# Mutational analysis of a minibinder against an Asgard WD40 repeat protein

The target is a WD40 repeat domain-containing protein from the Asgard group.

Target sequence: MNDQMKEISISGMVSKIMDQYVITTDDGTEYKLSAILPWEAVAADFGSGDFALHVGKRMIAIGTTDGHTIWGAALSES

Starting binder sequence: SRVERRARELFREFLGRLSREELEAYREALERDSSPGYVRSVLFNVLNRIRFFLGPPDEEMRRMERMLEDVEKAYRMRDILAEVIAELLQ

Predicted structure:
Amino acid sequence: MNDQMKEISISGMVSKIMDQYVITTDDGTEYKLSAILPWEAVAADFGSGDFALHVGKRMIAIGTTDGHTIWGAALSES
Amino acid sequence: SRVERRARELFREFLGRLSREELEAYREALERDSSPGYVRSVLFNVLNRIRFFLGPPDEEMRRMERMLEDVEKAYRMRDILAEVIAELLQ
Repeated sequence: MNDQMKEISISGMVSKIMDQYVITTDDGTEYKLSAILPWEAVAADFGSGDFALHVGKRMIAIGTTDGHTIWGAALSES
Repeated sequence: SRVERRARELFREFLGRLSREELEAYREALERDSSPGYVRSVLFNVLNRIRFFLGPPDEEMRRMERMLEDVEKAYRMRDILAEVIAELLQ
């Protein structure tokens, strides 16, 4: 696999910033959230999945990251 | 402008990798809903995929991202995106 992406599991606060869903870790690192992988065909929701339901909550995000976006992200309660 | 020229280059390079079906999906999305929030969501989806496939942003691409903070500039960027999509679907 390429060295651009790695599996990640992190905890943070979910917010919506400039119409993007973001998870922000305790140390202040922000990741954009996408429910789909970058090579998957776009869907009508543009990879937003169910993130709106979790805005304002502390969640665990699991997926793969390129350091900017967590792709294929699944959110679960901590 | 330099930022607009860069935007066309990046959009052409990224969108040129996509199937016709995917290009039509973007076109339909932009035609379906012109609300500022939806337009920004589409544009950020494209820019975040560009970061993935084409690498870290240069200064012009960072400026493109900042332009989306302003509604009028976001609509300009949306128009550029739509022009490139139409060009590729020719």

All structures and binding changes are computational predictions, unconfirmed by measurement.

## 1. Y26M and N45I

The starting binder is the first template. Its Y26 rests against target V42 and F46, and its N45 also meets F46. Much weaker binding is computed for Y26M with N45I. The candidate has no reliable bound structure, possibly because the fit around target F46 is disturbed.

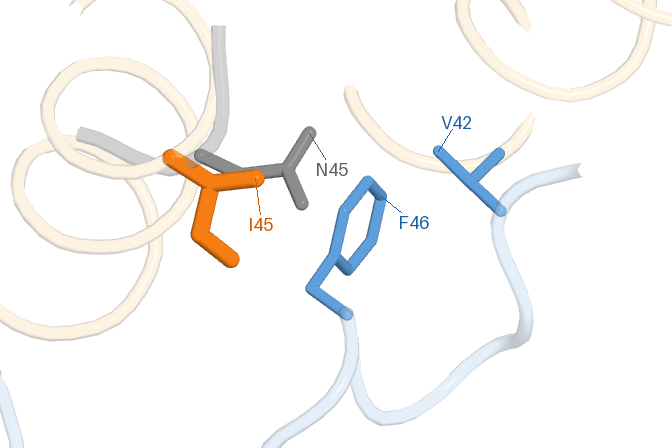
N45I overlaid on the template's pose, with the old side chain gray, the new one orange, and target V42 and F46 blue. In every panel, a dashed line is a polar contact in that particular model; only those that persist from model to model count as bonds in the text.

## 2. N48I and R49Y

Binder N48 hydrogen-bonds to target Q20, binder R49 to the backbone of target P38, and both touch target W71. The binder with N48I and R49Y is predicted to fall far below the template. Its placement is uncertain, perhaps reflecting loss of those hydrogen bonds.

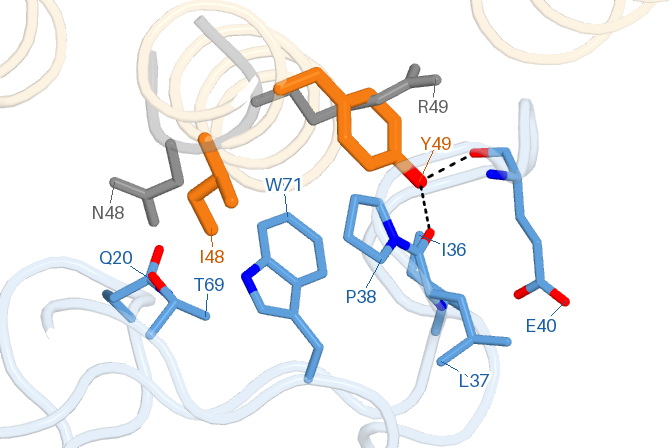
N48I and R49Y with target Q20, P38 and W71.

## 3. G37Y and R49I

Binder G37 grazes target D19, while binder R49 bonds to the target backbone. G37Y with R49I is expected to leave the binder far less able to bind. No dependable complex emerges. Tyrosine may crowd the glycine site, and an isoleucine side chain cannot donate hydrogen bonds.

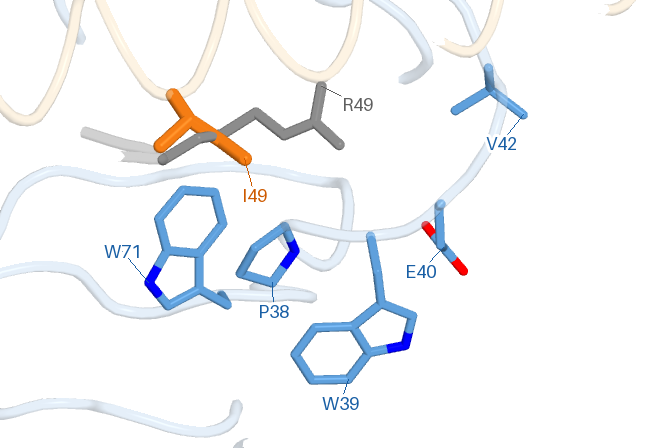
R49I with target P38, E40 and W71.

## 4. E22A, R40K and F52R

Binder E22 skims target E40, A41 and V42, and binder R40 forms a salt bridge with target D19. Binder F52 nestles against target M5, P38, W39 and D66. When the three mutations are modeled, the complex is strongly destabilized. Its contacts are unresolved, but arginine plausibly suits that largely nonpolar patch poorly.

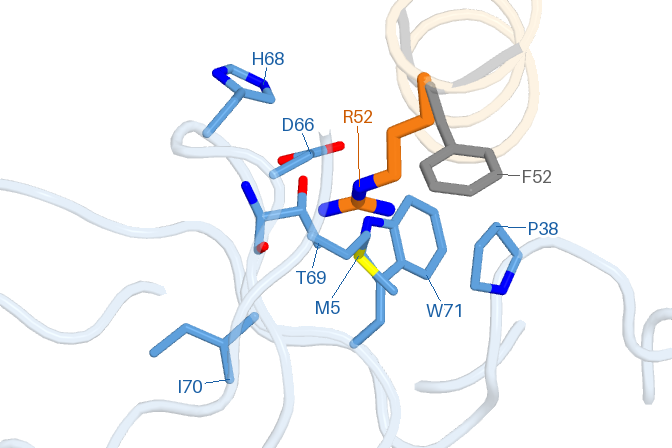
F52R overlaid on the template's pose, with target M5, P38 and D66.

## 5. S41Y and F52L

Binder S41 hydrogen-bonds to the backbone of target D19, and binder F52 covers the patch around target W39. The computed result for S41Y with F52L is much weaker binding. No trustworthy pose results. Tyrosine may be too large for the serine site, and leucine may cover less surface than phenylalanine.

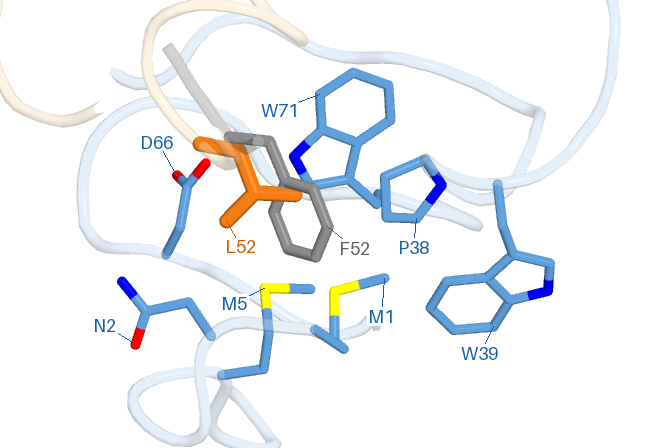
F52L with target M5, P38 and W39.

## 6. A29V and G37N

Binder A29 contacts target F46, and binder G37 only brushes target D19. The binder with A29V and G37N is predicted to underperform the template. Valine keeps the F46 contact, asparagine lies against D19, and binder S41 now reaches F46 too. These added contacts do not explain the decline.

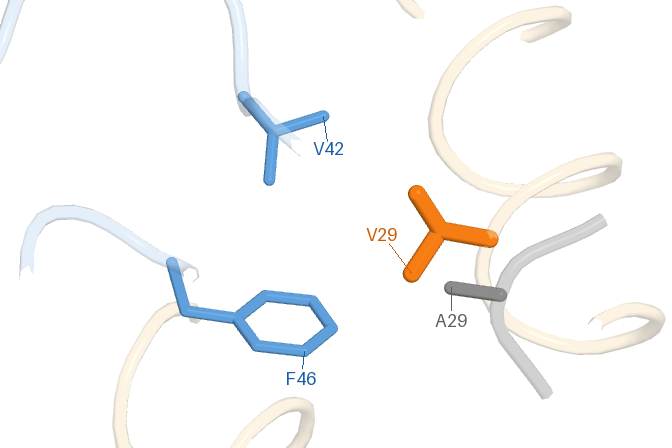
A29V with target V42 and F46.

## 7. N48F, R49T and R51H

Binder N48, R49 and R51 hydrogen-bond to target Q20, P38 and H68, respectively. This candidate is expected to be far less able to bind. It cannot be placed reliably, perhaps because several polar links are disturbed together.

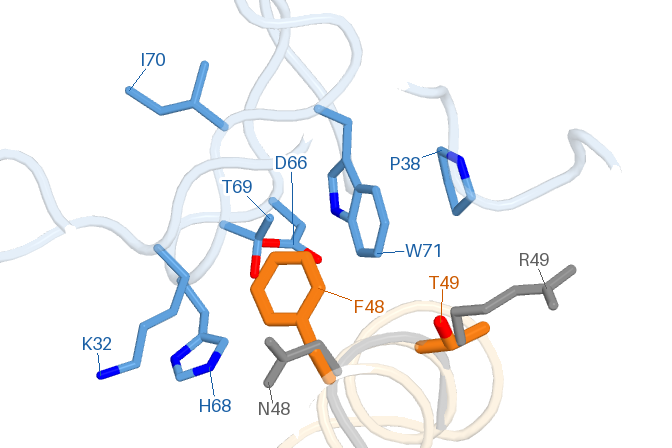
R49T and N48F overlaid on the template's pose, with target K32, P38 and W71.

## 8. A29L, Y38A and F52S

Binder A29 and Y38 both touch target F46, while binder F52 sits against target P38 and W39. Modeling the mutations together greatly destabilizes the complex. No clear binding mode remains, and removing the aromatic rings probably sacrifices nonpolar contact at both sites.

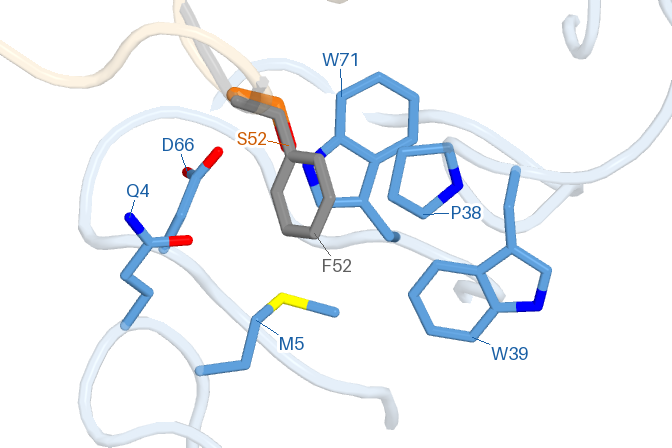
F52S overlaid on the template's pose, with target M5, P38 and W39.

## 9. N45D and R49Y

Binder N45 adjoins target F46, and binder R49 engages target P38 and W71. Far weaker binding is computed for N45D with R49Y. The bound geometry is uncertain. A negative charge may be costly beside the phenyl ring, and tyrosine may miss the backbone bond.

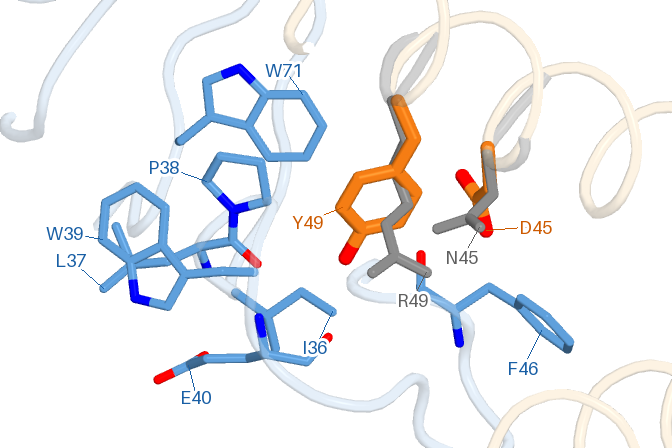
R49Y and N45D overlaid on the template's pose, with target P38, F46 and W71.

## 10. R40Y, R49Y and E69Y

Binder R40 pairs with target D19, binder R49 bonds to target P38, and binder E69 touches target M18. The triple tyrosine candidate is predicted to trail the template, still the starting binder, by a wide margin. It finds no convincing pose, suggesting that rigid rings substitute poorly for these flexible, charged side chains.

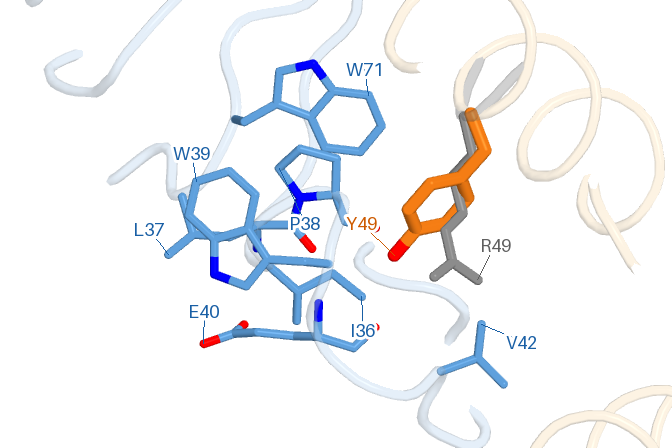
R49Y overlaid on the template's pose, with target P38, E40 and W71.

## 11. G37S, N45H and R49K

Binder G37 scarcely reaches target D19, binder N45 meets target F46, and binder R49 engages target P38 and W71. G37S, N45H and R49K are expected to leave the binder better able to bind, and this candidate becomes the template.

Serine hydrogen-bonds to D19, and histidine contacts target I36 as well as F46. Lysine lies against P38 and W71 and bonds to the target backbone at both P38 and E40. Each mutation seems to extend an existing contact, although their contributions cannot be separated.

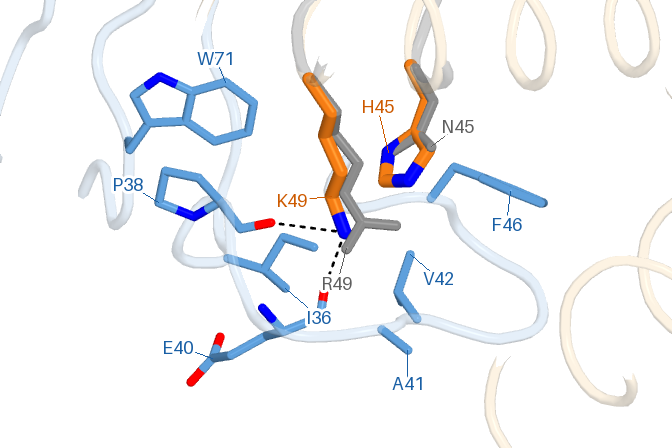
R49K and N45H with target I36, P38, E40, F46 and W71.

## 12. R51Q and R63E

Binder R51 leans on and hydrogen-bonds to target H68, whereas binder R63 has no persistent target contact. When R51Q and R63E are modeled, the complex is destabilized. The shorter glutamine only grazes target K32 and H68, and binder S41 and Y26 lose their respective links to target D19 and F46. These losses may outweigh the gains, which include a bond from binder N48 to K32.

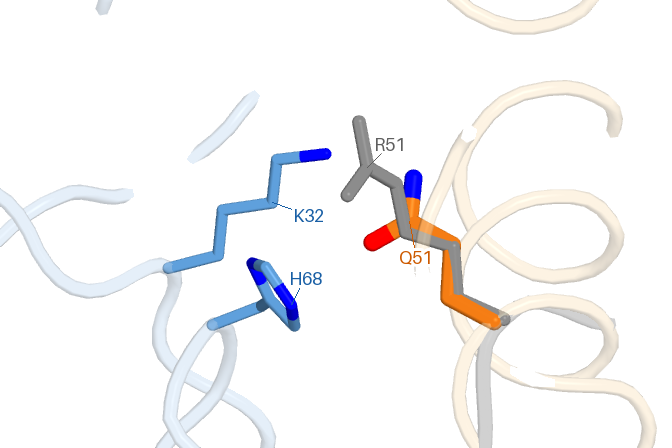
R51Q with target K32 and H68.

## 13. R40K and E69H

In the template, R40 and E69 touch target M18, and R40 forms a salt bridge with target D19. Much weaker binding is computed for R40K with E69H. Lysine keeps the bridge but loses M18, which histidine still touches. So small a contact change does not fully explain the drop.

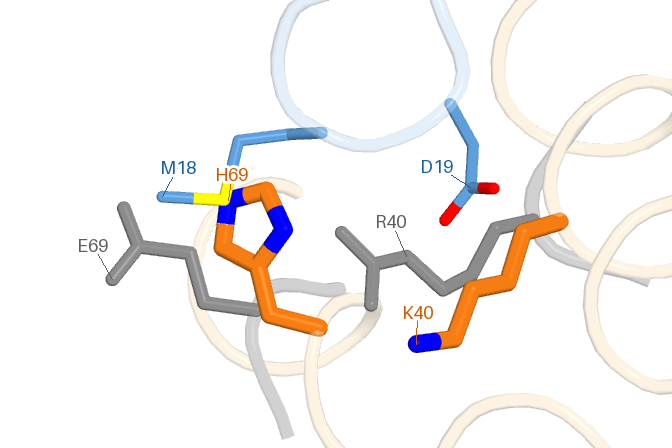
R40K and E69H with target M18 and D19.

## 14. V42L and K73G

Binder V42 contacts target F46, while binder K73 makes no lasting target contact. The binder with V42L and K73G is predicted to outbind the template, and replaces it. Leucine retains F46, which gains contact with binder S41 and loses it with binder Y26. Glycine stays off the interface. The longer leucine may fit the ring better, but its effect is not isolated.

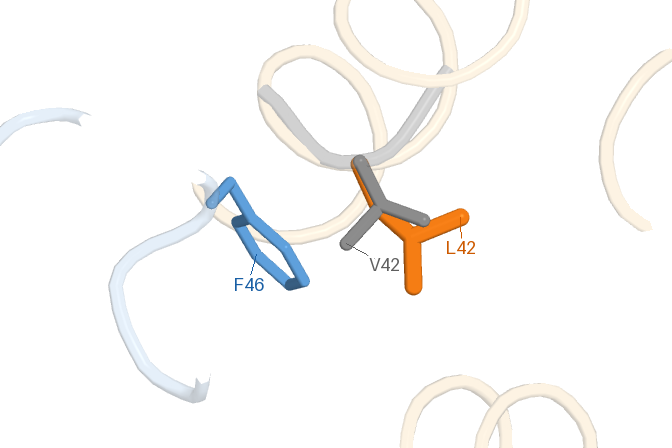
Binder V42L with target F46.

## 15. R51Q, G73E and E83D

Binder R51 bonds to target H68, and neither binder G73 nor E83 steadily contacts the target. This candidate is expected to be less able to bind. Glutamine preserves the H68 bond. Binder H45 loses a backbone bond to target F46 but reaches target I36, and binder R32 meets target A44. The contacts offer no clear cause.

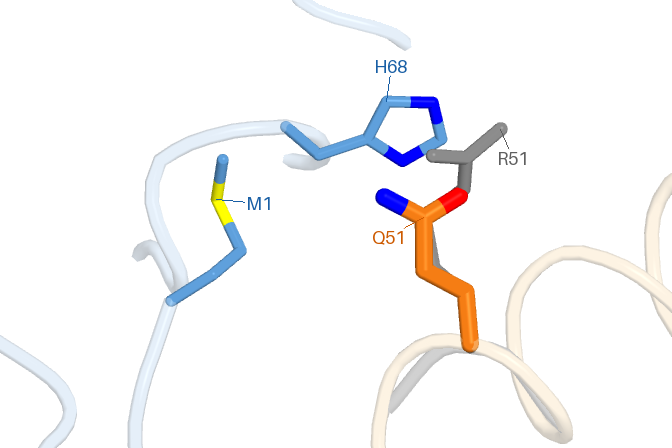
R51Q with target M1 and H68.

## 16. I50V and R51Q

Binder I50 has no stable target contact, and its neighbor R51 engages target H68. When I50V and R51Q are modeled, the complex is stabilized, and the candidate becomes the template.

Glutamine bonds to both target K32 and H68. K32 also gains a hydrogen bond to binder N48 and a salt bridge with binder E65, while binder H45 loses its backbone bond to target F46. The network around K32 plausibly explains the gain. Because R51Q also appears in two declines, its value probably depends on the accompanying mutations.

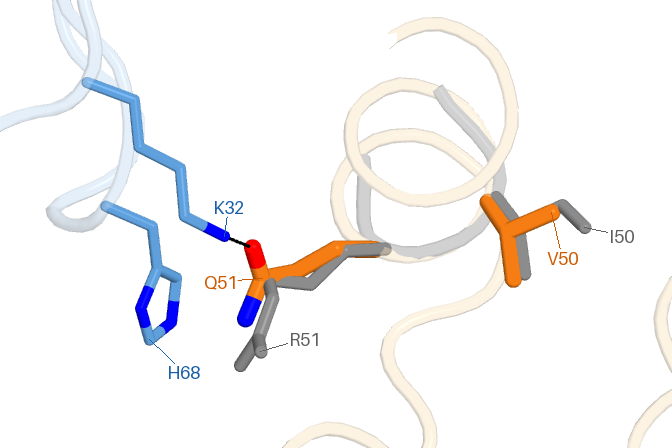
R51Q and I50V with target K32 and H68.

## 17. N48F and Q51T

Binder N48 hydrogen-bonds to target Q20 and K32, and binder Q51 to target K32 and H68. Far weaker binding is computed for N48F with Q51T. Phenylalanine touches target Q20, K32 and W71 without bonding, and threonine loses steady contact. Dismantling the polar network likely costs more than new contacts elsewhere return.

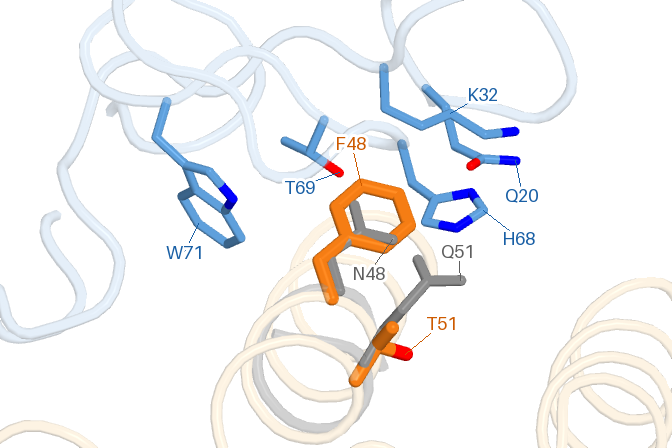
N48F and Q51T with target Q20, K32, H68 and W71.

## 18. S37A and L42G

Binder S37 bonds to target D19, and binder L42 rests on target F46. The binder with S37A and L42G is predicted to underperform the template severely. Its position is poorly defined. The mutations remove a hydroxyl and a nonpolar contact, and glycine may also loosen the helix.

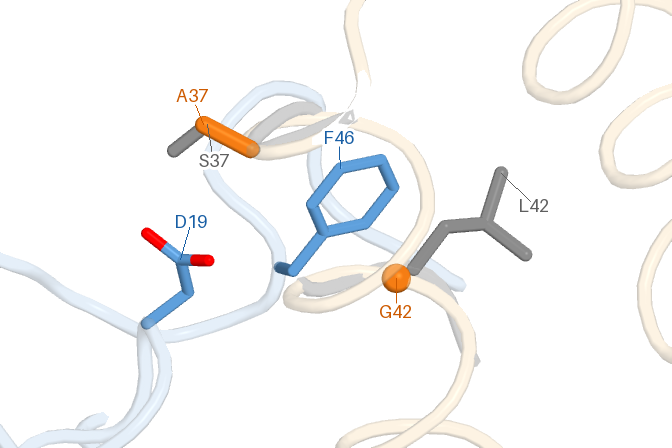
S37A and L42G overlaid on the template's pose, with target D19 and F46.

## Final design and interface requirements

Candidate 16 is the best overall and is predicted to bind far better than the starting binder. It carries G37S, V42L, N45H, R49K, I50V, R51Q and K73G.

Final sequence: SRVERRARELFREFLGRLSREELEAYREALERDSSPSYVRSLLFHVLNKVQFFLGPPDEEMRRMERMLEDVEGAYRMRDILAEVIAELLQ

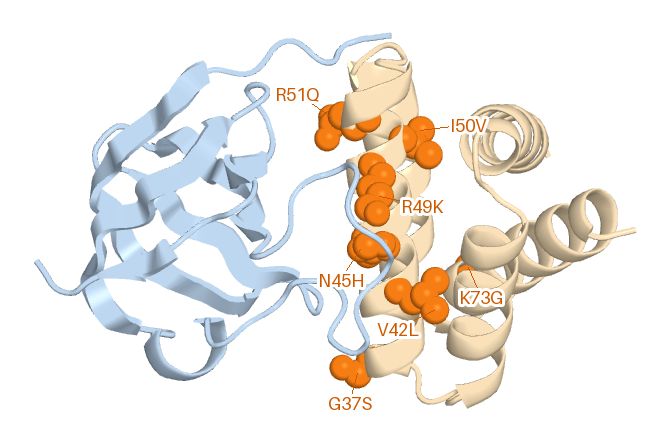
The final complex, with the target pale blue, the binder pale orange, and side chains that differ from the start as orange spheres.

The binder's third helix carries most of the modeled interface. Every candidate combines mutations, so preferences at single positions are inferred. Around target F46, the predictions favor rings and nonpolar bulk, supplied by binder Y38, L42 and H45. They also favor aromatic binder F52 over target P38 and W39. Binder F53 shares that patch and binder F44 covers target M18 and Q20, though neither is varied.

At target D19, the predictions favor small hydroxyl side chains at binder positions 37 and 41 and arginine at 40, with binder E69 against target M18. Binder position 49 suits a long, positively charged donor that reaches the target backbone. Amides at binder positions 48 and 51, supported by binder E65, suit target Q20, K32 and H68, although glutamine at 51 is favored only alongside I50V.

The predictions argue against combinations that strip the ring from binder position 52, put uncharged residues at 49, replace R40, or trade the hydrogen bonds at 41 and 48 for bulk.